# Sequence changes in a minibinder against a bacterial hemerythrin-like protein

The target was a hemerythrin-like domain-containing protein from bacteria.

Target sequence: MEIVKWRAEYATLVAEFDEEHKQIVRLINELYNGLKEEQAEEVVKDALQELVEYTHFHFDHEERLMRRFLYPGYTEQKRQHDSFRSTINDVNAMVEQGVTGMGLPLLQMLREWLVTHILEVDKKYGTFFRDKGFG

Starting sequence of the 74-residue minibinder: SSSSSSSLFSSFASPGEFLAALIRFLKNGGSLEEAREIRDVFKRAFEETDDEFDKLNLKQQLKIIEIEIKKLEQ

Computed backbone of the complex, before any changes:
């Protein structure tokens, strides 16, 4: 079972970002399956690293376009991204220091945060970017 | 944190708020009393949820905070 299911209401209708959001959903579900199936620690760490790297890429991409088009919500969006980046970096540091069991807590936060972020914040930029002809 | 306006430990706080509290405690340290309060919130949330993923998550968070409690009790 997927812990995050893609739903049509998540679509921002900015196709490139919708595909990136879908990829994050896939990576979340892959990490969950690895943890649930008790896969080797190295496999789980690789899945976590891939999710972390893709999330950073996605945030950077959104922020670049928001700056380029002078999106009015940029400051708040970046604040939320920076808060989440800080949490991800803290979890990675704890994992590298040998703290075990951080994967499931991180996934739960990602699931809750991602859905809320898409529905409350990212969808707002969809209308803005489409009005600018991007999309 | 982006969740600072959410309810406190004595309510049904979101799983993300549990992780944020745990991370803050692990980074900054805290008193044995604070660690026990965090554990008690996690334990109550574990007992009250029917969601399998939430139970697994809270079980892991309980393991982490119990290790910290033992360190503080010496």

All structures and effects on binding described here were predicted by computation, and none was measured experimentally.

1. G16K, in the binder's first helix, was expected to make no real difference relative to the starting design. Replacing glycine with a long, positively charged side chain left the binder as it had been, without a reliably predicted position on the target. The starting design remained the reference, meaning the best design so far, on which each new variant was built and against which it was judged.

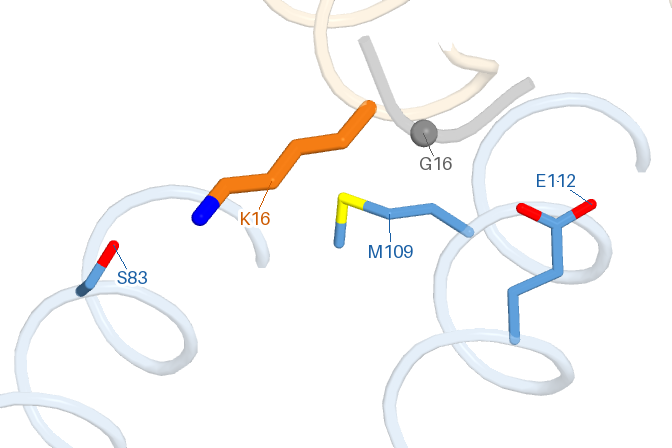
Close-up of G16K, with the old side chain in gray, the new one in orange and target residues S83, M109 and E112 in blue. Only one of the repeated predictions is pictured each time, with dashes for its possible hydrogen bonds; a bond that most other predictions lack is treated as absent in the text.

2. The change S1L, at the binder's N-terminus, was expected neither to help nor to hurt. Leucine added a hydrophobic group to a serine-rich loop, but the placement of the binder stayed uncertain and no contacts could be assigned. Serine was retained.

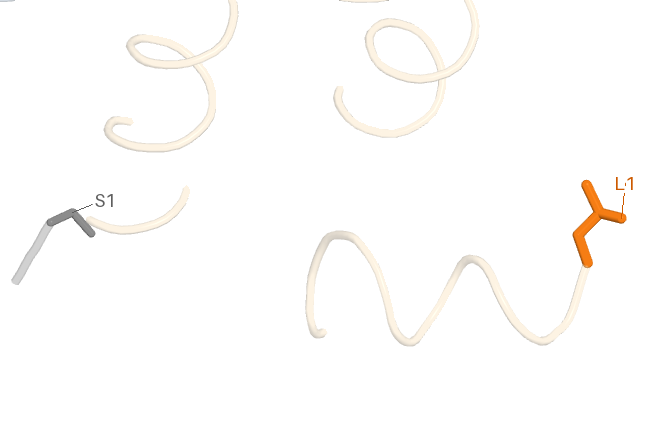
Close-up of S1L, with the old binder laid onto the new pose and no target residue near enough to be drawn.

3. N57T, in the third helix, was expected to help. The binder now adopted a well-defined pose, in which T57 lay against L104, P105 and Q108 on a target helix. Threonine is less polar than asparagine and carries a methyl group near the backbone, which plausibly suited the nonpolar surface of the leucine and proline. This variant became the reference.

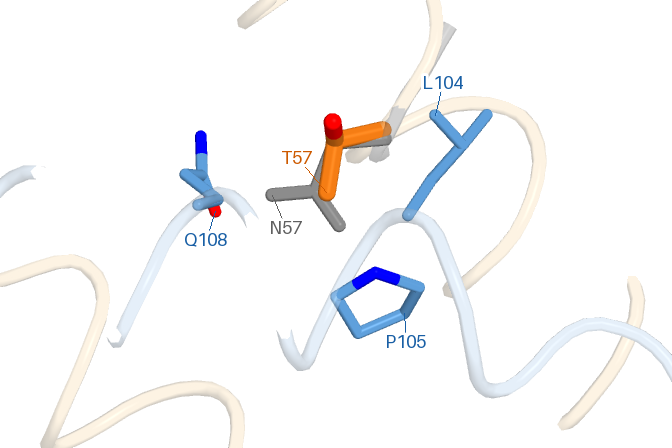
The N57T site with target residues L104, P105 and Q108.

4. Little effect was expected from F53I, one turn earlier in the same helix. The phenylalanine had occupied a broad site formed by target residues I3, Y32, L104, L107, Q108 and R111. Isoleucine still reached I3, Y32 and R111, but not the others. A smaller hydrophobic residue apparently sufficed in this background, although it offered no advantage and was not kept.

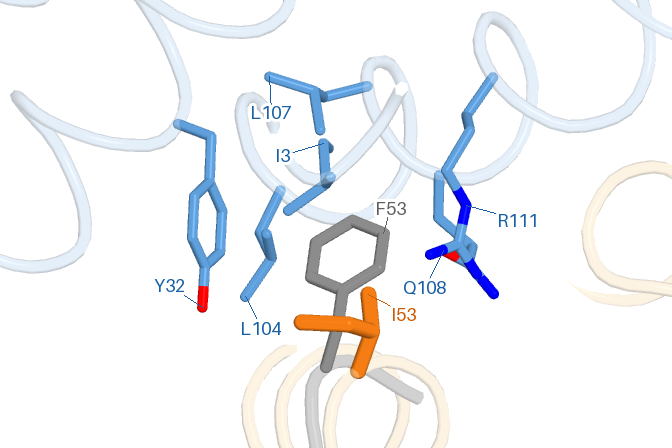
F53I among target residues I3, Y32, L104, L107, Q108 and R111.

5. I64A, further along the third helix, was expected to hurt greatly. Isoleucine had only grazed the target's T100, G101 and M102, where a loop leads into a helix, yet with alanine the binder could no longer be placed with confidence. Such light contacts did not explain so large an effect. The bulk of I64 may have supported the binder's own fold, and it stayed in the reference.

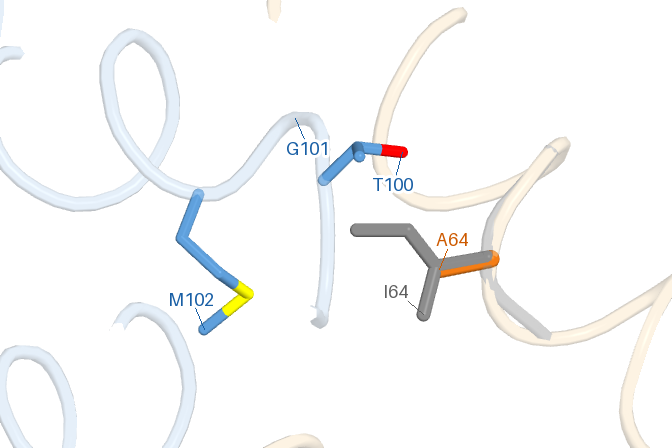
I64A laid onto the earlier design's pose, beside target residues T100, G101 and M102.

6. With Q61A, also in the third helix, binding was expected to stay much the same. Glutamine had rested on the target's P105, whereas alanine found no consistent partner. The binder's first helix also rearranged its contacts: L19 gained the target's Q108, and I23 exchanged D90 for V91 and M102, while binder residues P15 and K27 lost their packing on E112 and M94, respectively. These gains and losses may have cancelled out. The change was not carried forward.

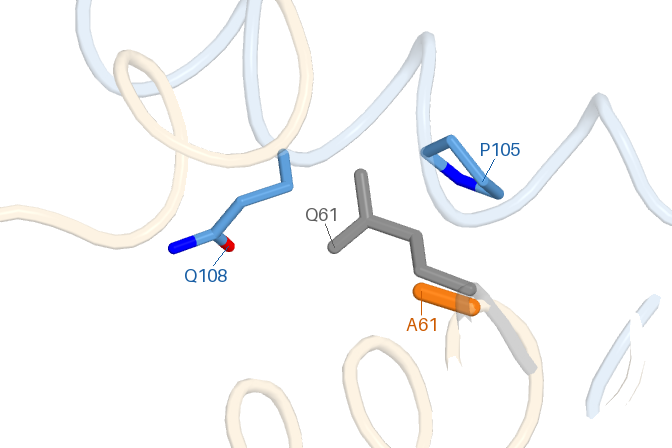
The Q61A site next to target residues P105 and Q108.

7. K27A, in the first helix, was expected to be neutral. Lysine had formed a salt bridge with the target's D90 and lain against both D90 and M94, while alanine kept only a marginal contact with M94. The ion pair therefore seemed to contribute little, as is common where water competes for charged groups. The reference kept K27.

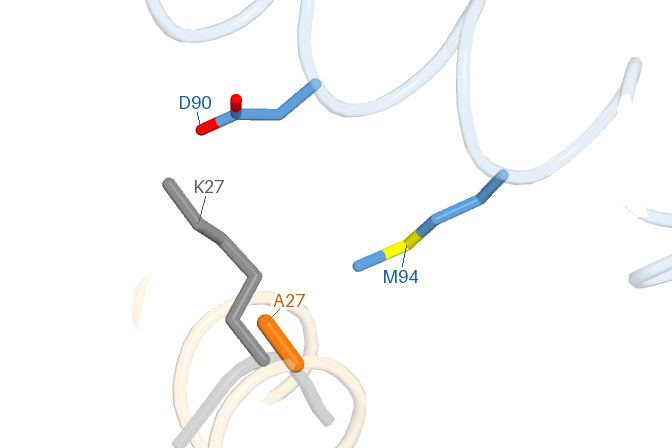
K27A shown with target residues D90 and M94.

8. One turn earlier in that helix, I23Y was expected to hurt severely. Isoleucine had sat against the target's D90, and the tyrosine variant had no dependable binding pose. A likely reading was that the long, rigid phenol ring could not be accommodated between the binder helix and the target surface. The variant was discarded.

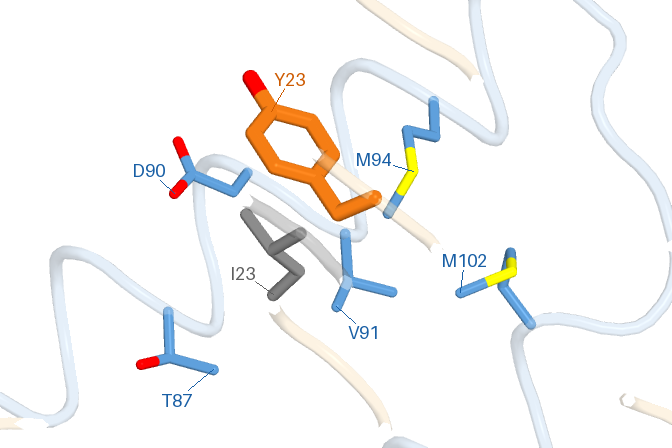
I23Y with target residues T87, D90, V91, M94 and M102.

9. I64R was expected to leave binding essentially unchanged. In place of isoleucine's faint contacts, arginine made a hydrogen bond to the backbone of T100 in the target loop. Elsewhere, binder Q61 gained a hydrogen bond to the backbone of target G101 and binder I23 reached V91, while binder P15 parted from Q108. Since arginine was tolerated here and alanine was not, side-chain bulk may have mattered in this background. The added hydrogen bonds brought no net predicted benefit, and I64 was retained.

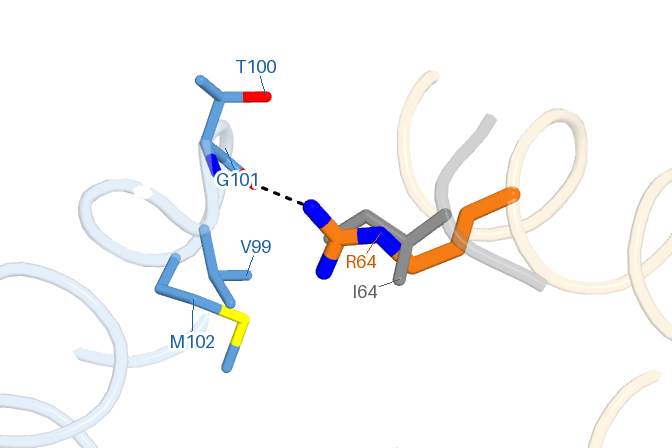
I64R beside target residues V99, T100, G101 and M102.

10. Neither help nor harm was expected from L56V in the third helix. Leucine had been in only glancing contact with the target's Y32 and L104, and the shorter valine brushed L104 alone. The position appeared to lie at the rim of the interface, with little packing to lose. The reference was unchanged.

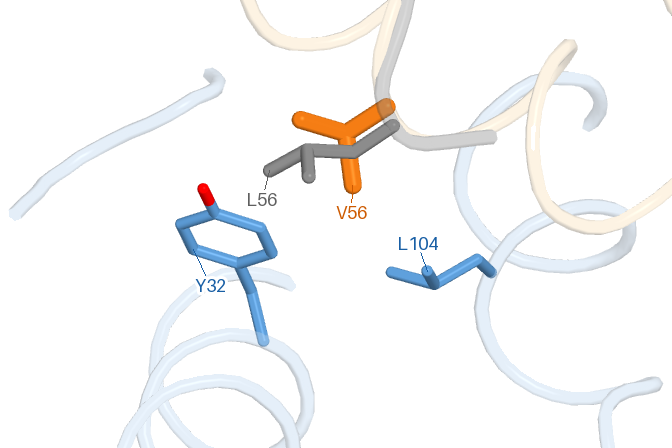
The L56V site with target residues Y32 and L104.

11. At the same position, L56K was expected to have no appreciable effect. Lysine settled more fully against the target's L104 than leucine had, presumably through the hydrocarbon part of its side chain. Tolerance of both a smaller residue and a charged one suggested a partly exposed site. This change was not adopted either.

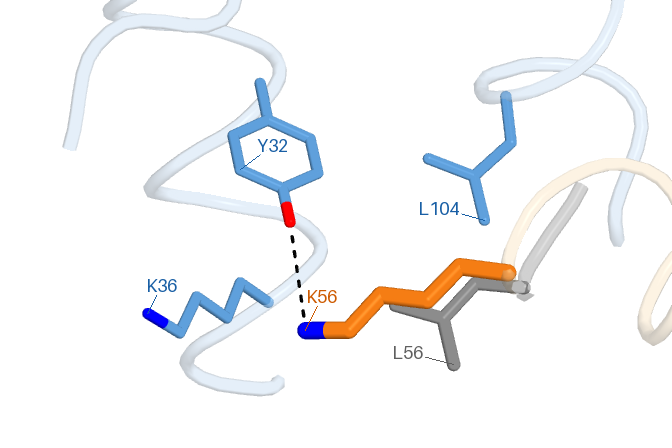
L56K near target residues Y32, K36 and L104.

12. T57Y was expected to hurt substantially. Where threonine had fitted against the target's L104, P105 and Q108, tyrosine left the binder without a well-defined pose. As asparagine had also failed to give one, the site seemed to call for a side chain that was both compact and partly nonpolar. T57 was kept.

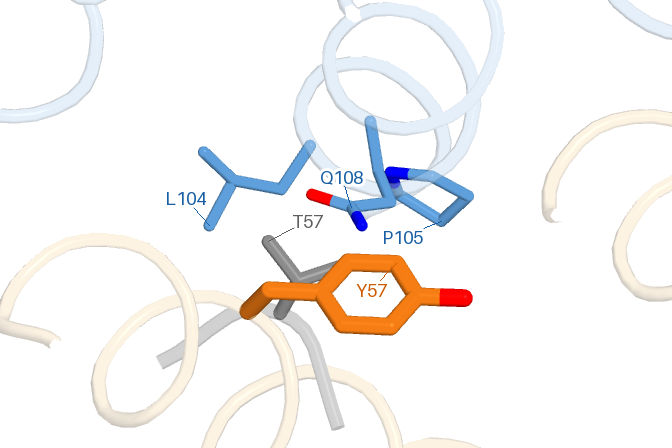
T57Y shown against target residues L104, P105 and Q108.

13. L19A, in the first helix, was expected to help greatly. Leucine had contacted the target's P105, L106 and M109, and alanine retained P105 and M109. Around it, binder A20 gained contact with M109, and binder I23 moved from the target's D90 to the hydrophobic V91 and M102. Binder residues P15 and K27 gave up their packing on E112 and M94, respectively. The smaller side chain probably let the helix seat more snugly as a whole, since a similar shift of I23 in the Q61A variant had not been enough to help. The design carrying N57T and L19A became the reference.

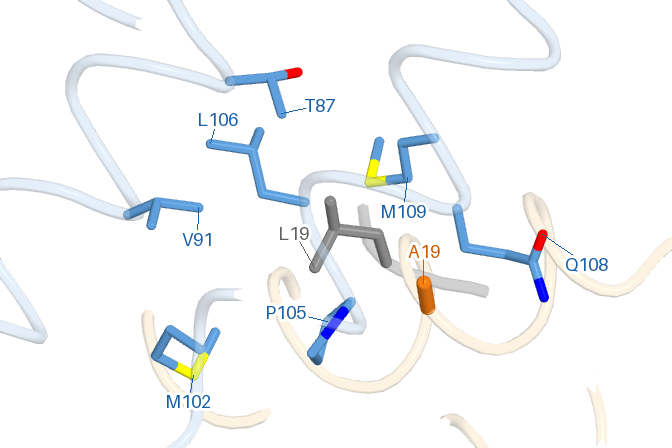
L19A with target residues including V91, M102, P105, L106 and M109.

14. Relative to this new reference, A19F was expected to hurt badly. Phenylalanine touched more of the target than alanine had, adding V91, M102 and L106 to P105 and M109. However, binder A20 lost the target's M109, binder L26 lost M102, binder I23 returned to D90, and binder T57 traded L104 for P105. The ring appeared to act as a wedge that displaced its neighbours, consistent with alanine having outperformed leucine as well. A19 was retained.

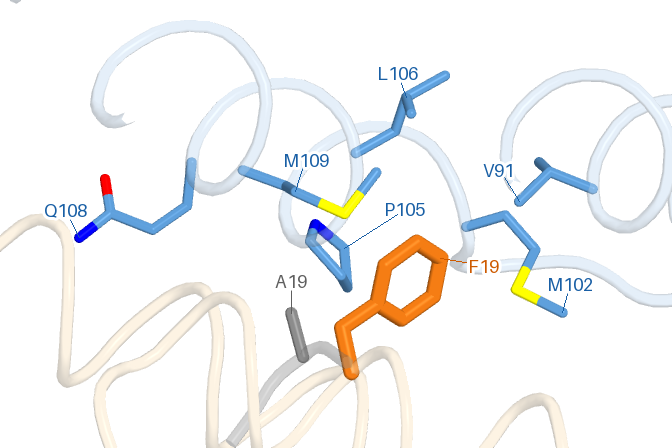
A19F among target residues V91, M102, P105, L106, Q108 and M109.

15. The change F53Y was expected to hurt by a wide margin. Tyrosine preserved contact with the target's I3, Y32, Q108 and R111 and formed hydrogen bonds to both the backbone and the side chain of Q108, but it lost L104 and L107. Its polar hydroxyl may have drawn the ring away from these leucines, at a cost that the hydrogen bonds did not repay. The variant was set aside.

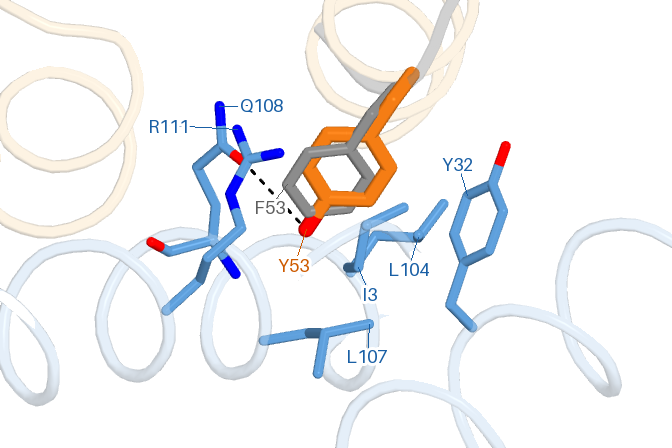
The F53Y site with target residues I3, Y32, L104, L107, Q108 and R111.

16. F53L was expected to hurt, though less than F53Y. Leucine likewise kept the target's I3, Y32, Q108 and R111 and lost L104 and L107, but it brought no polar group into the site, which may explain the smaller penalty. Isoleucine had lost the same leucines without evident cost before L19A was introduced, so the full reach of phenylalanine may have mattered only once the binder was better seated. Isoleucine was not retried in this background, and F53 stayed.

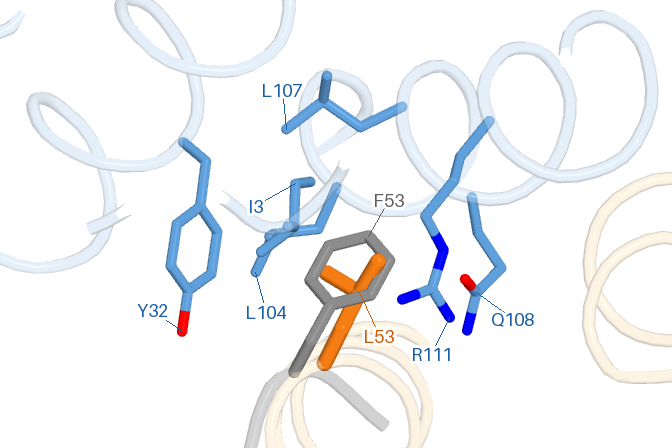
F53L surrounded by target residues I3, Y32, L104, L107, Q108 and R111.

17. For A20L, in the first helix, the expected effect was negligible. Leucine maintained alanine's contact with the target's M109 and extended to T87. Binder I23 also gained T87, but drew away from the target's M94 and M102. Position 20 thus seemed to have more room than position 19, although filling it merely exchanged some contacts for others. Alanine was kept.

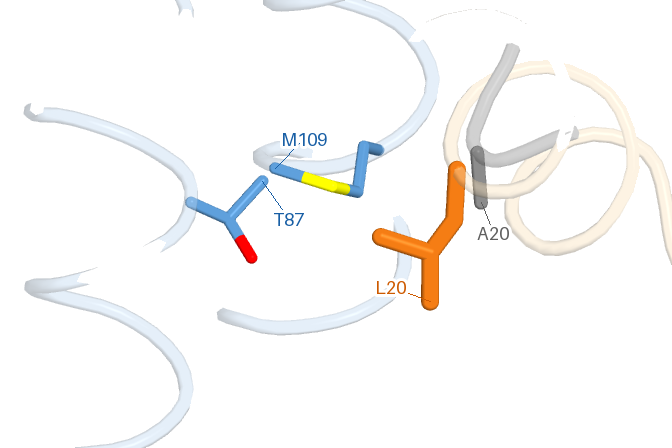
A20L next to target residues T87 and M109.

18. I64R, now made in the reference containing L19A, was expected to hurt greatly. Isoleucine had lightly touched the target from V99 to M102, whereas arginine only skimmed V99 and T100 and lacked the backbone hydrogen bond seen earlier. Binder D51 gained a salt bridge with the target's R111, and binder L56 lost its packing on Y32. These modest shifts did not readily account for the size of the effect, but the result showed that a change tolerated in one background could be costly in another. It was not adopted.

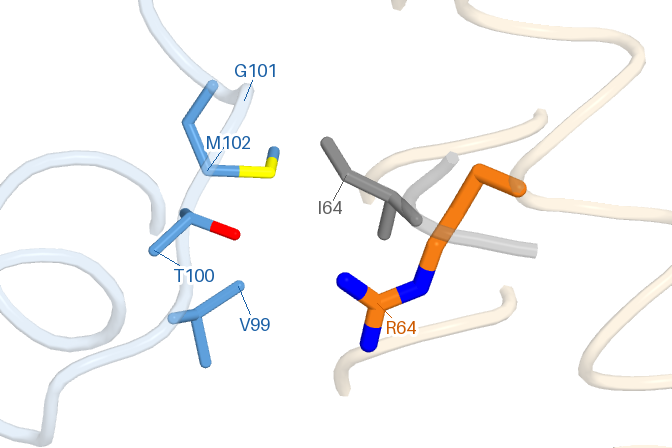
The I64R site with target residues V99, T100, G101 and M102.

The best design overall carried N57T and L19A. It had a confidently modelled interface and was predicted to bind far better than the starting design.

Final sequence: SSSSSSSLFSSFASPGEFAAALIRFLKNGGSLEEAREIRDVFKRAFEETDDEFDKLTLKQQLKIIEIEIKKLEQ

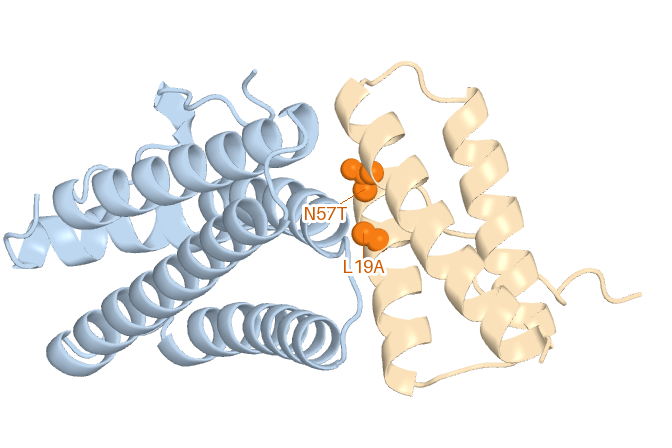
The whole final complex, with the target in pale blue, the binder in pale orange and the side chains that differ from the start as orange spheres.

Taken together, the predictions favored a binder that laid its first and third helices closely against the target's helical surface from M102 to E112. On the first helix, they favored a small residue at position 19, with alanine facing the target's P105 and M109. Beside it, the aliphatic I23 and L26 covered the hydrophobic patch formed by target residues V91, M94 and M102. On the third helix, they favored a compact, partly nonpolar threonine at 57 against the target's L104 and Q108, and phenylalanine at 53, spanning the site from I3 and Y32 to L104 and L107. Isoleucine was best left at 64 despite its slight contact with the target.

Polar contacts bordered this core in the final model. Binder S14 and the backbone of G16 formed hydrogen bonds with the target's E112, while binder D54 made a hydrogen bond to Q108 and a salt bridge with R111, although no variant isolated their contribution. Binder positions 20, 27, 56 and 61 tolerated the substitutions tried, with the caveat that the last three were varied only before L19A.

The predictions disfavored bulky aromatic residues at binder positions 19, 23 and 57, alanine at 64 and, once A19 was present, arginine at 64 and tyrosine or leucine at 53. Extra hydrogen bonds or a wider reach for one side chain did not by themselves improve predicted binding. What this target appeared to reward was a close, largely nonpolar fit, with side chains small enough at the tight positions for both helices to settle together.